# Replacements in a nanobody directed at a Heparinase II/III-like protein

The starting design is a 124-residue nanobody (VHH) that the model cannot place reliably on its target, a Heparinase II/III-like C-terminal domain-containing protein from Litorivicinus lipolyticus. All structures and effects on binding are computed predictions, not measurements.

Target sequence: MNGLSRLLCRYRRLTGKVTHHRRWLAEPTSLIISDELEGRYSNAVAYWHFHPDIQLVPVNDTSFEVTLPQGQVVRLNITGAVVEVRDSTWHPGFGQSVSNTKLALKLSGYTLETHIEWSSG

Starting nanobody: QVQLQESGGGLVQAGGSLRLSCTVSGRTFSYFTLGWFRQAAGKGREFVAAMRWSDGSTYHTDSVKGRFTISKDSAKNTMYLQMNSLKPEDTAVYYCAHRWVGNLNALESRYTNWGQGTQVTVSS

Backbone model:
């Protein structure tokens, strides 16, 4: 999971300082990533970038099944954002470009939670 | 799994009209793109039109622009292809295709789910 996906936040500052806090809670079969923005901003978007060999299948508007290259299924649940699936490109080496998928998580407010769950083997 | 069912194909005289339907079932995710492709006998499958489901944005290939109109009924999870001023060159099997990405795209390889197709035959 690590290194196969990246979560990047972008926003436009309206006035004053905007700060971004991210916390991680790791448990045996889950990972919760909590993002909080403070200040005045608009158009806050977090991106998940998936390795080309990952399959991404929506379950509903905020839940996804993510199949890793070796076949393990991970459940991804998003709270606090409107989610879009977009085309993207992945650059594994110099001059190389392959198609992949990203999620655009358009924050509805000040907080975003990403719940990642898998079953123990 | 997304499932696609086309209907509305048939035999029609040149200059006539048909409306094709594509009903989407399976997943409830609302952000996706549907496309229409067609394949004439002995030829490759070619792009006809596509629509982004969320806002209804559309794109048509040049040869059908002005004659074909893509639309939807969100309550019925159905996309339509209204085909007017049909020509014998429009004769083909028409396929509905689906992708979970909202970017409009004419490339066949970018669509992951396909219907079985519906035959449209335009006679002189």
């Amino acid at each position: 999971m690590n290194g196969l996906s990246r979560l990047l936040c972008r926003y436009r500052r309206l006035t004053g300082k905007v700060t971004h806090h991210r916390r991680w809670l790791a448990e045996p079969t889950s990972l919760i990533i909590s993002d909080e923005l403070e200040g005045r901003y608009s158009n806050a978007v977090a991106y998940w970038h998936f390795h080309p060999d990952i399959q991404l299948v929506p379950v509903n508007d905020t839940s996804f099944e993510v199949t890793l290259p070796q076949g393990q299924v991970v459940r991804l649940n998003i709270t606090g954002a409107v989610v879009e699936v977009r085309d993207s490109t992945w650059h594994p080496g110099f001059g190389q470009s392959v198609s992949n998928t990203k999620l655009a998580l358009k924050l509805s407010g000040y907080t975003l939670e990403t719940h990642i769950e898998w079953s123990s083997g | 799994q997304v499932q696609l069912q086309e209907s509305g194909g048939g035999l029609v005289q040149a200059g006539g009209s048909l409306r094709l339907s594509c009903t989407v079932s399976g997943r409830t995710f609302s952000y996706f793109t549907l496309g229409w492709f067609r394949q004439a006998a002995g030829k490759g499958r070619e792009f006809v039109a596509a629509m982004r489901w969320s806002d209804g944005s559309t794109y048509h290939t040049d040869s059908v622009k002005g004659r074909f109109t893509i639309s939807k009924d969100s309550a019925k999870n159905t996309m339509y292809l209204q085909m007017n001023s049909l020509k014998p060159e429009d004769t083909a099997v028409y396929y509905c295709a689906h992708r979970w990405v909202g970017n409009l795209n004419a490339l066949e390889s970018r669509y992951t789910n396909w219907g079985q197709g519906t035959q449209v035959t335009v006679s002189s």

Residues are numbered sequentially along each chain, without an antibody numbering scheme. Each variant is made from, and compared with, the baseline, meaning the best design so far.

## 1. p.Val101Thr

Binder Val101, in CDR3, has no assignable contacts. Exchanging one methyl group for a hydroxyl has essentially no predicted effect on binding. The nanobody still lacks a dependable position, and the baseline stays.

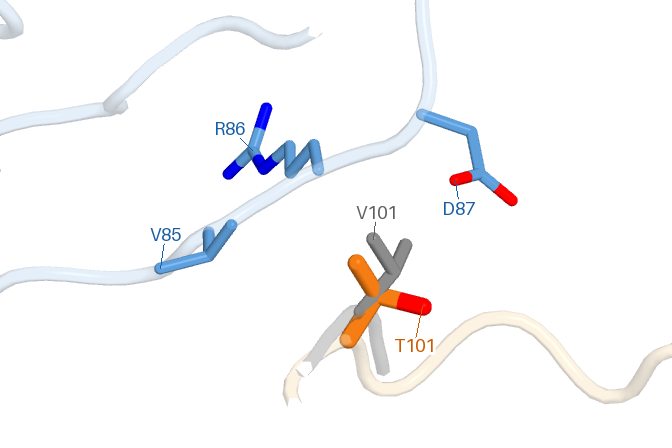
Close-up of p.Val101Thr with target Val85, Arg86 and Asp87, showing the old side chain in gray, the new in orange and the target in blue. Here and below, any dashes link polar atoms that lie close in one sampled model; the discussion ignores those that don't recur across predictions.

## 2. p.Phe29Asp and p.Arg99Ala

Neither binder Phe29 (CDR1) nor Arg99 (CDR3) has a known partner. In this variant, predicted recognition of the target is poorer than in the baseline. An aromatic ring and a positive charge disappear together, and with docking still uncertain, neither loss can be singled out.

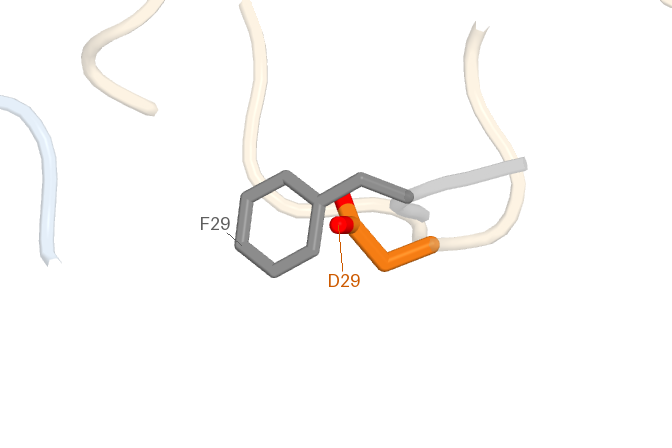
Close-up of p.Phe29Asp, with the old binder laid onto the new pose and no target residue near enough to draw.

## 3. p.Trp100Leu

Binder Trp100 is a large CDR3 aromatic with no established contacts. Carrying leucine there, the nanobody is predicted to be a weaker binder than the baseline. The broad ring may offer packing surface that leucine lacks, but no reliable pose supports this.

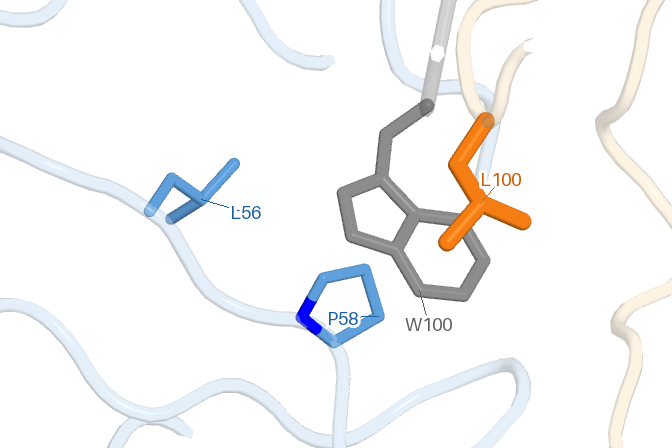
Close-up of p.Trp100Leu with target Leu56 and Pro58.

## 4. p.Ser30Asn and p.Trp100Asp

These replacements affect binder Ser30 in CDR1 and Trp100 in CDR3, whose partners are unresolved. The modelled grip on the target loosens. Losing tryptophan again is suggestive, although Asn30 may contribute and the placement remains too uncertain to tell.

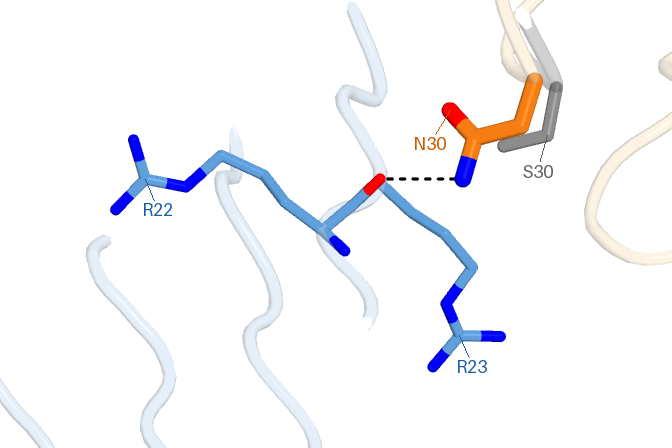
Close-up of p.Ser30Asn with target Arg22 and Arg23, the old binder laid onto the new pose.

## 5. p.Tyr31Gly and p.Arg110Ser

Binder Tyr31 (CDR1) and Arg110 (CDR3) likewise have no defined contacts. Shortening both weakens predicted binding. No credible complex emerges to explain why, and the starting design remains the baseline.

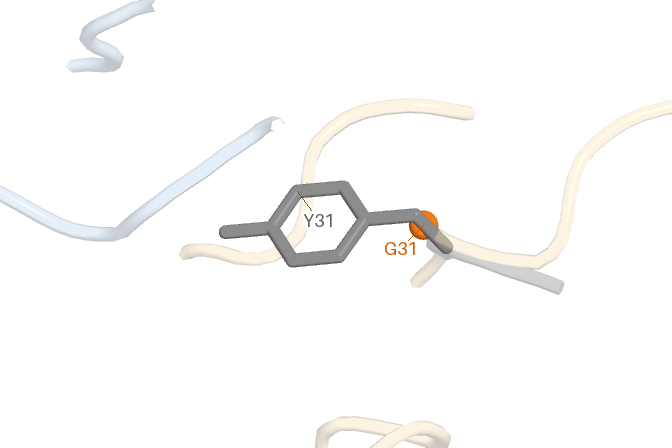
Close-up of p.Tyr31Gly, with the old binder laid onto the new pose and no target residue within drawing range.

## 6. p.Asn103Asp

Binder Asn103, in CDR3, has no identifiable partner, and aspartate adds a negative charge at almost the same size. Predicted recognition is greatly improved, and this variant becomes the baseline.

The nanobody now adopts a well-defined pose. Asp103 rests against target Arg86 and Asp87 and hydrogen-bonds to the Asp87 backbone. Its charge lies close to that of Asp87, which is normally unfavorable. The backbone bond and the nearby positive Arg86 may outweigh that repulsion.

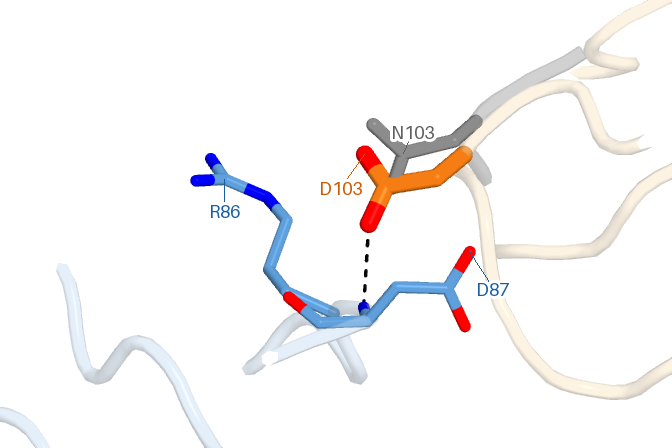
Close-up of p.Asn103Asp with target Arg86 and Asp87.

## 7. p.Tyr31Trp

Binder Tyr31, in CDR1, lies against target Val82 and Glu84. With tryptophan there, the nanobody is expected to bind more weakly than the baseline.

The pose shifts, and Trp31 contacts target Pro58, Phe64, Glu84 and Val85. Binder Arg27 and Phe29 gain contact with target Val59, but Phe29 leaves Phe64 and Val85. The larger ring appears to displace its neighbor from a useful hydrophobic site.

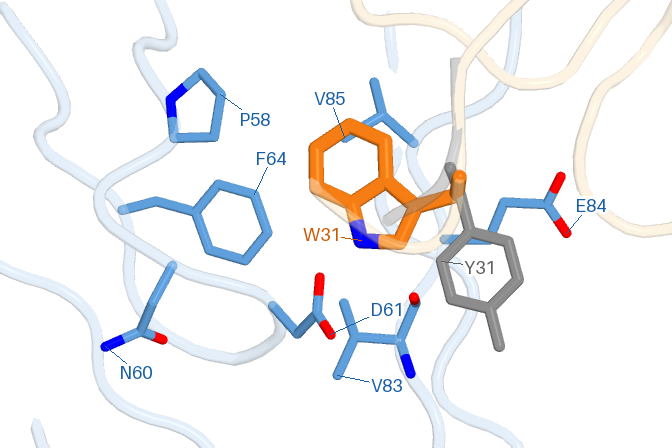
Close-up of p.Tyr31Trp with target residues including Pro58, Phe64, Glu84 and Val85.

## 8. p.Thr28Gly

Binder Thr28, in CDR1, only grazes target Pro58, Val59, Asn60 and Asp61. With glycine, the modelled grip neither tightens nor loosens appreciably, so the baseline stays. Gly28 still brushes the last three, and binder Phe29 gains contact with Asn60. The threonine side chain seems to contribute little here.

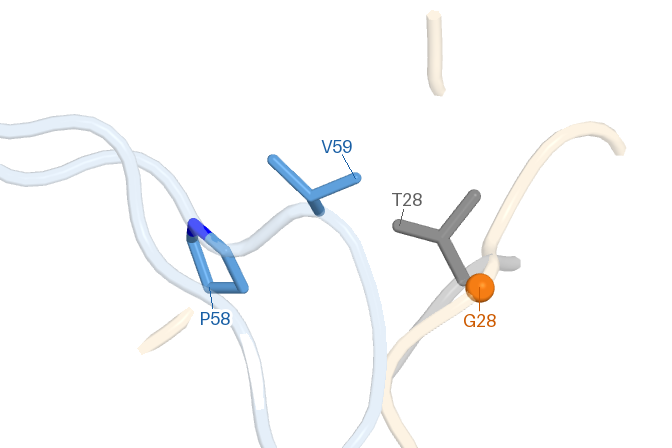
Close-up of p.Thr28Gly with target Pro58 and Val59.

## 9. p.Arg99Glu and p.Asn105Gln

Both binder CDR3 residues engage target Asp87, Arg99 through a salt bridge and Asn105 through a hydrogen bond. The paired replacements sharply weaken predicted binding, and the defined pose is lost. Glu99 would face a like charge, while the longer Gln105 could misplace its amide. Their effects cannot be separated.

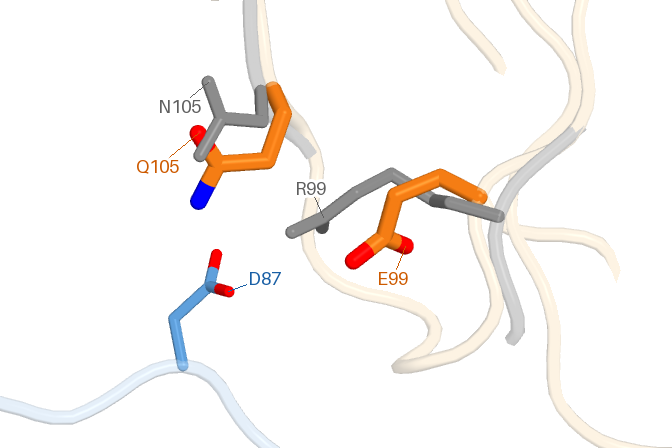
Close-up of p.Arg99Glu and p.Asn105Gln with target Asp87, the variant laid onto the earlier design's pose.

## 10. p.Arg99Pro and p.Asn105His

This variant alters the same two binder partners of target Asp87. Predicted recognition is far poorer than in the baseline, with no reliable docking. Proline cannot form the salt bridge and constrains the backbone, and histidine changes the hydrogen-bond geometry. Either could be responsible.

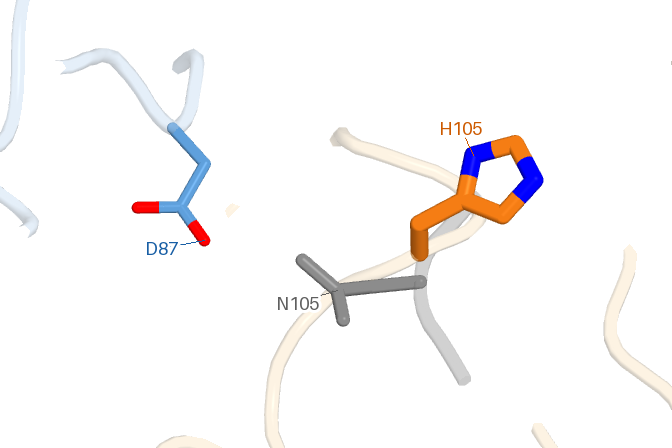
Close-up of p.Asn105His with target Asp87.

## 11. p.Thr28Ile and p.Val101Gly

Binder Thr28 skims target residues Pro58 to Asp61, while Val101 sits against target Val85, Arg86 and Asp87. Carrying both replacements, the nanobody is predicted to be a much weaker binder, and its placement becomes uncertain. Glycine may remove needed packing or make CDR3 too flexible, but crowding by Ile28 is also possible.

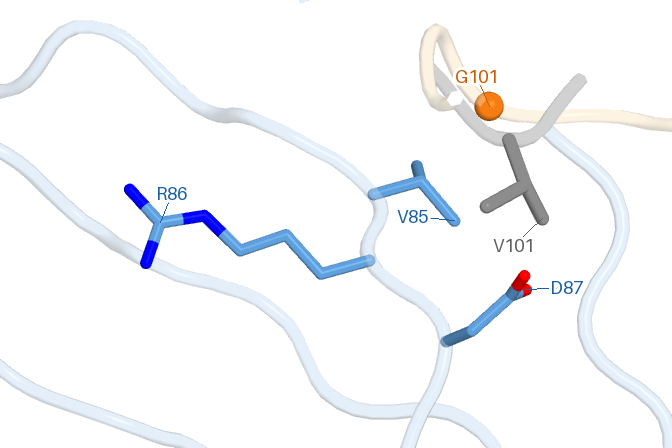
Close-up of p.Val101Gly with target Val85, Arg86 and Asp87.

## 12. p.Val101Ala

Here binder Val101, which contacts target Val85, Arg86 and Asp87, is trimmed to alanine. The modelled grip tightens, and the variant becomes the baseline.

Ala101 retains only the Val85 contact, so added packing does not explain the gain. A methyl group may let CDR3 settle more comfortably than a branched side chain does.

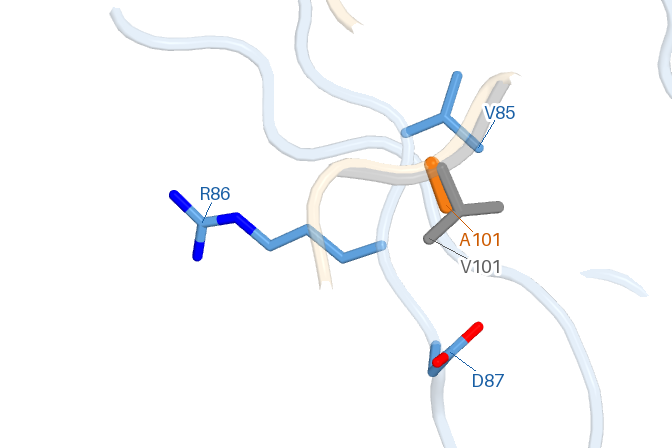
Close-up of p.Val101Ala with target Val85, Arg86 and Asp87.

## 13. p.Ser30Lys and p.Asn105His

Binder Ser30 hydrogen-bonds to target Asp61 through both backbone and side chain, and binder Asn105 bonds to target Asp87. The replacements greatly weaken predicted binding and leave no dependable pose. Although lysine complements aspartate in charge, it may be too long to reproduce the serine bond. His105 again appears in a poor variant, but is not tested alone.

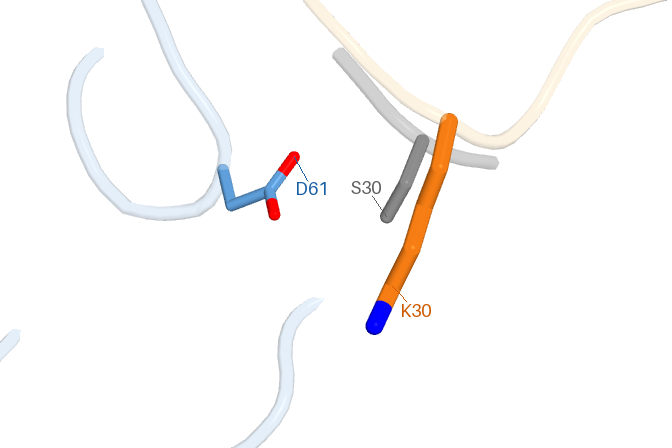
Close-up of p.Ser30Lys with target Asp61.

## 14. p.Asp103His

Binder Asp103 contacts target Arg86 and bonds to the backbone of Asp87, close to its negative side chain. With histidine, predicted recognition is far poorer than in the baseline, and docking is again unresolved.

Neither asparagine nor histidine supports the pose, although both avoid the like-charge pairing. This suggests that the carboxylate itself matters.

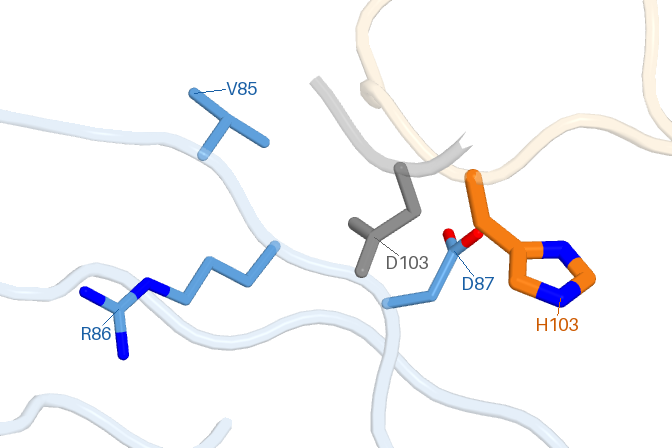
Close-up of p.Asp103His with target Val85, Arg86 and Asp87.

## 15. p.Phe29Tyr and p.Thr33Ser

In CDR1, binder Phe29 nestles against target Pro58, Asp61, Phe64 and Val85, while Thr33 makes no lasting contact. Carrying both replacements, the nanobody is predicted to be a stronger binder, and it becomes the baseline.

Tyr29 contacts target Pro58, Asn60, Phe64 and Val85 and hydrogen-bonds to the backbone of Val83 and Val85. Binder Thr28 gains a bond to the target Val59 backbone, and binder Tyr31 and Trp100 gain packing on target Val82 and Val57, respectively. Tyr31 loses a hydrogen bond to target Glu84. The new tyrosine hydroxyl plausibly anchors the ring. Ser33 also has no persistent contact, but an indirect contribution cannot be excluded.

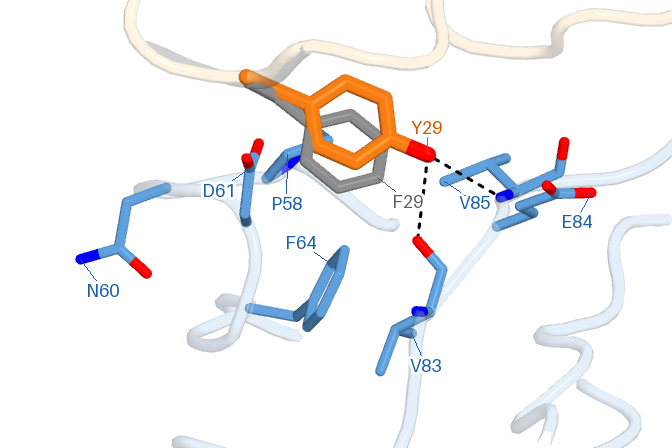
Close-up of p.Phe29Tyr with target residues including Pro58, Phe64, Val83 and Val85.

## 16. p.Arg110Ile

Binder Arg110, in CDR3, hydrogen-bonds to target Ser99. With isoleucine, the modelled grip loosens.

Ile110 makes no sustained contact. Binder Tyr29 and Tyr31 pick up target Asp61 and Val85, but binder Tyr31, Trp100 and Ala101 lose packing on target Val82, Val57 and Arg86, respectively. The long polar arginine may help steady the wider interface.

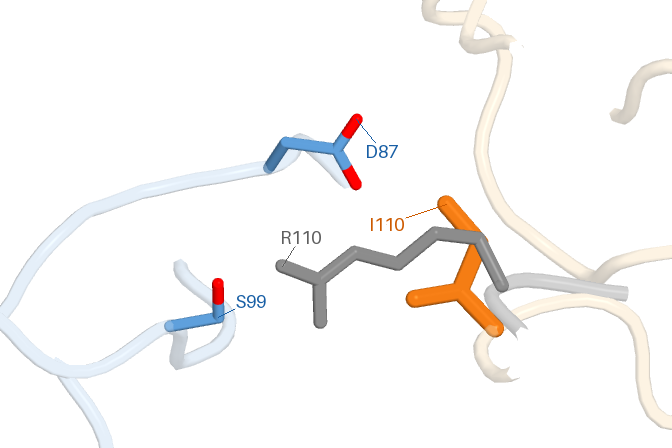
Close-up of p.Arg110Ile with target Asp87 and Ser99.

## 17. p.Tyr29Gln

Binder Tyr29 lies against target Pro58, Asn60, Phe64 and Val85 and bonds to the backbone of Val83 and Val85. Glutamine in its place greatly weakens predicted binding.

Gln29 touches only target Pro58 and Asp61, and binder Tyr31 and Trp100 lose target Val82 and Val57. A flexible polar side chain apparently cannot substitute for a ring on this hydrophobic patch.

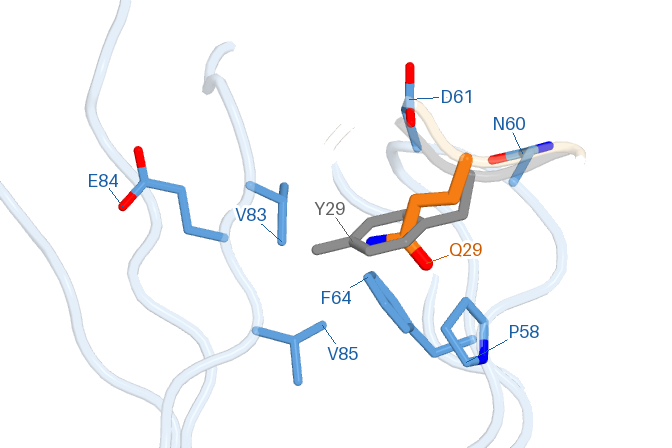
Close-up of p.Tyr29Gln with target residues including Pro58, Asp61, Phe64 and Val85.

## The best design and what the target favors

The best design is variant 15, which carries p.Phe29Tyr, p.Thr33Ser, p.Val101Ala and p.Asn103Asp. Its interface is confidently modelled, and its predicted binding is far better than that of the starting design.

Final nanobody: QVQLQESGGGLVQAGGSLRLSCTVSGRTYSYFSLGWFRQAAGKGREFVAAMRWSDGSTYHTDSVKGRFTISKDSAKNTMYLQMNSLKPEDTAVYYCAHRWAGDLNALESRYTNWGQGTQVTVSS

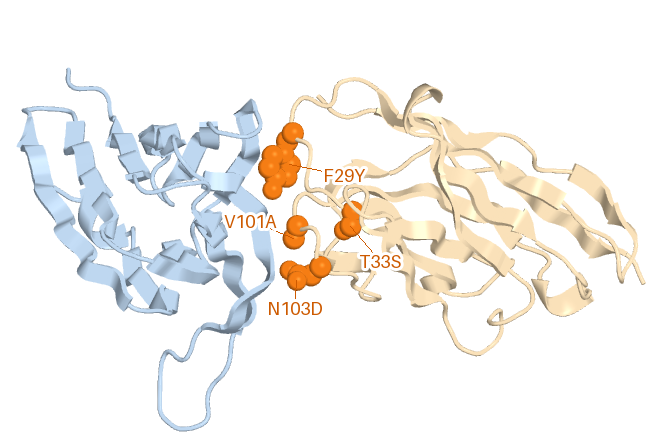
The whole final complex, with the target in pale blue, the binder in pale orange and side chains that differ from the start as orange spheres.

The predictions favor a binder that covers the target strands around Pro58, Phe64 and Val85 and forms polar contacts with Asp61 and Asp87. In CDR1, position 29 favors an aromatic ring, with tyrosine also reaching the target backbone. Ser30 bonds to target Asp61, and position 31 suits tyrosine better than the bulkier tryptophan.

In CDR3, the clearest preference is for aspartate at 103, beside target Arg86. Alanine is favored over valine at 101, next to Gly102, which forms a backbone-to-backbone hydrogen bond with target Val85. Trp100 covers target Val57 and Pro58, and Arg110 reaches target Ser99. Arg99 and Asn105 both engage target Asp87 and appear worth keeping, although they are replaced only in combinations.

The predictions argue against glutamine at binder position 29, tryptophan at 31, leucine at 100, asparagine or histidine at 103, isoleucine at 110, and disturbing both the 99 and 105 contacts with target Asp87 at once.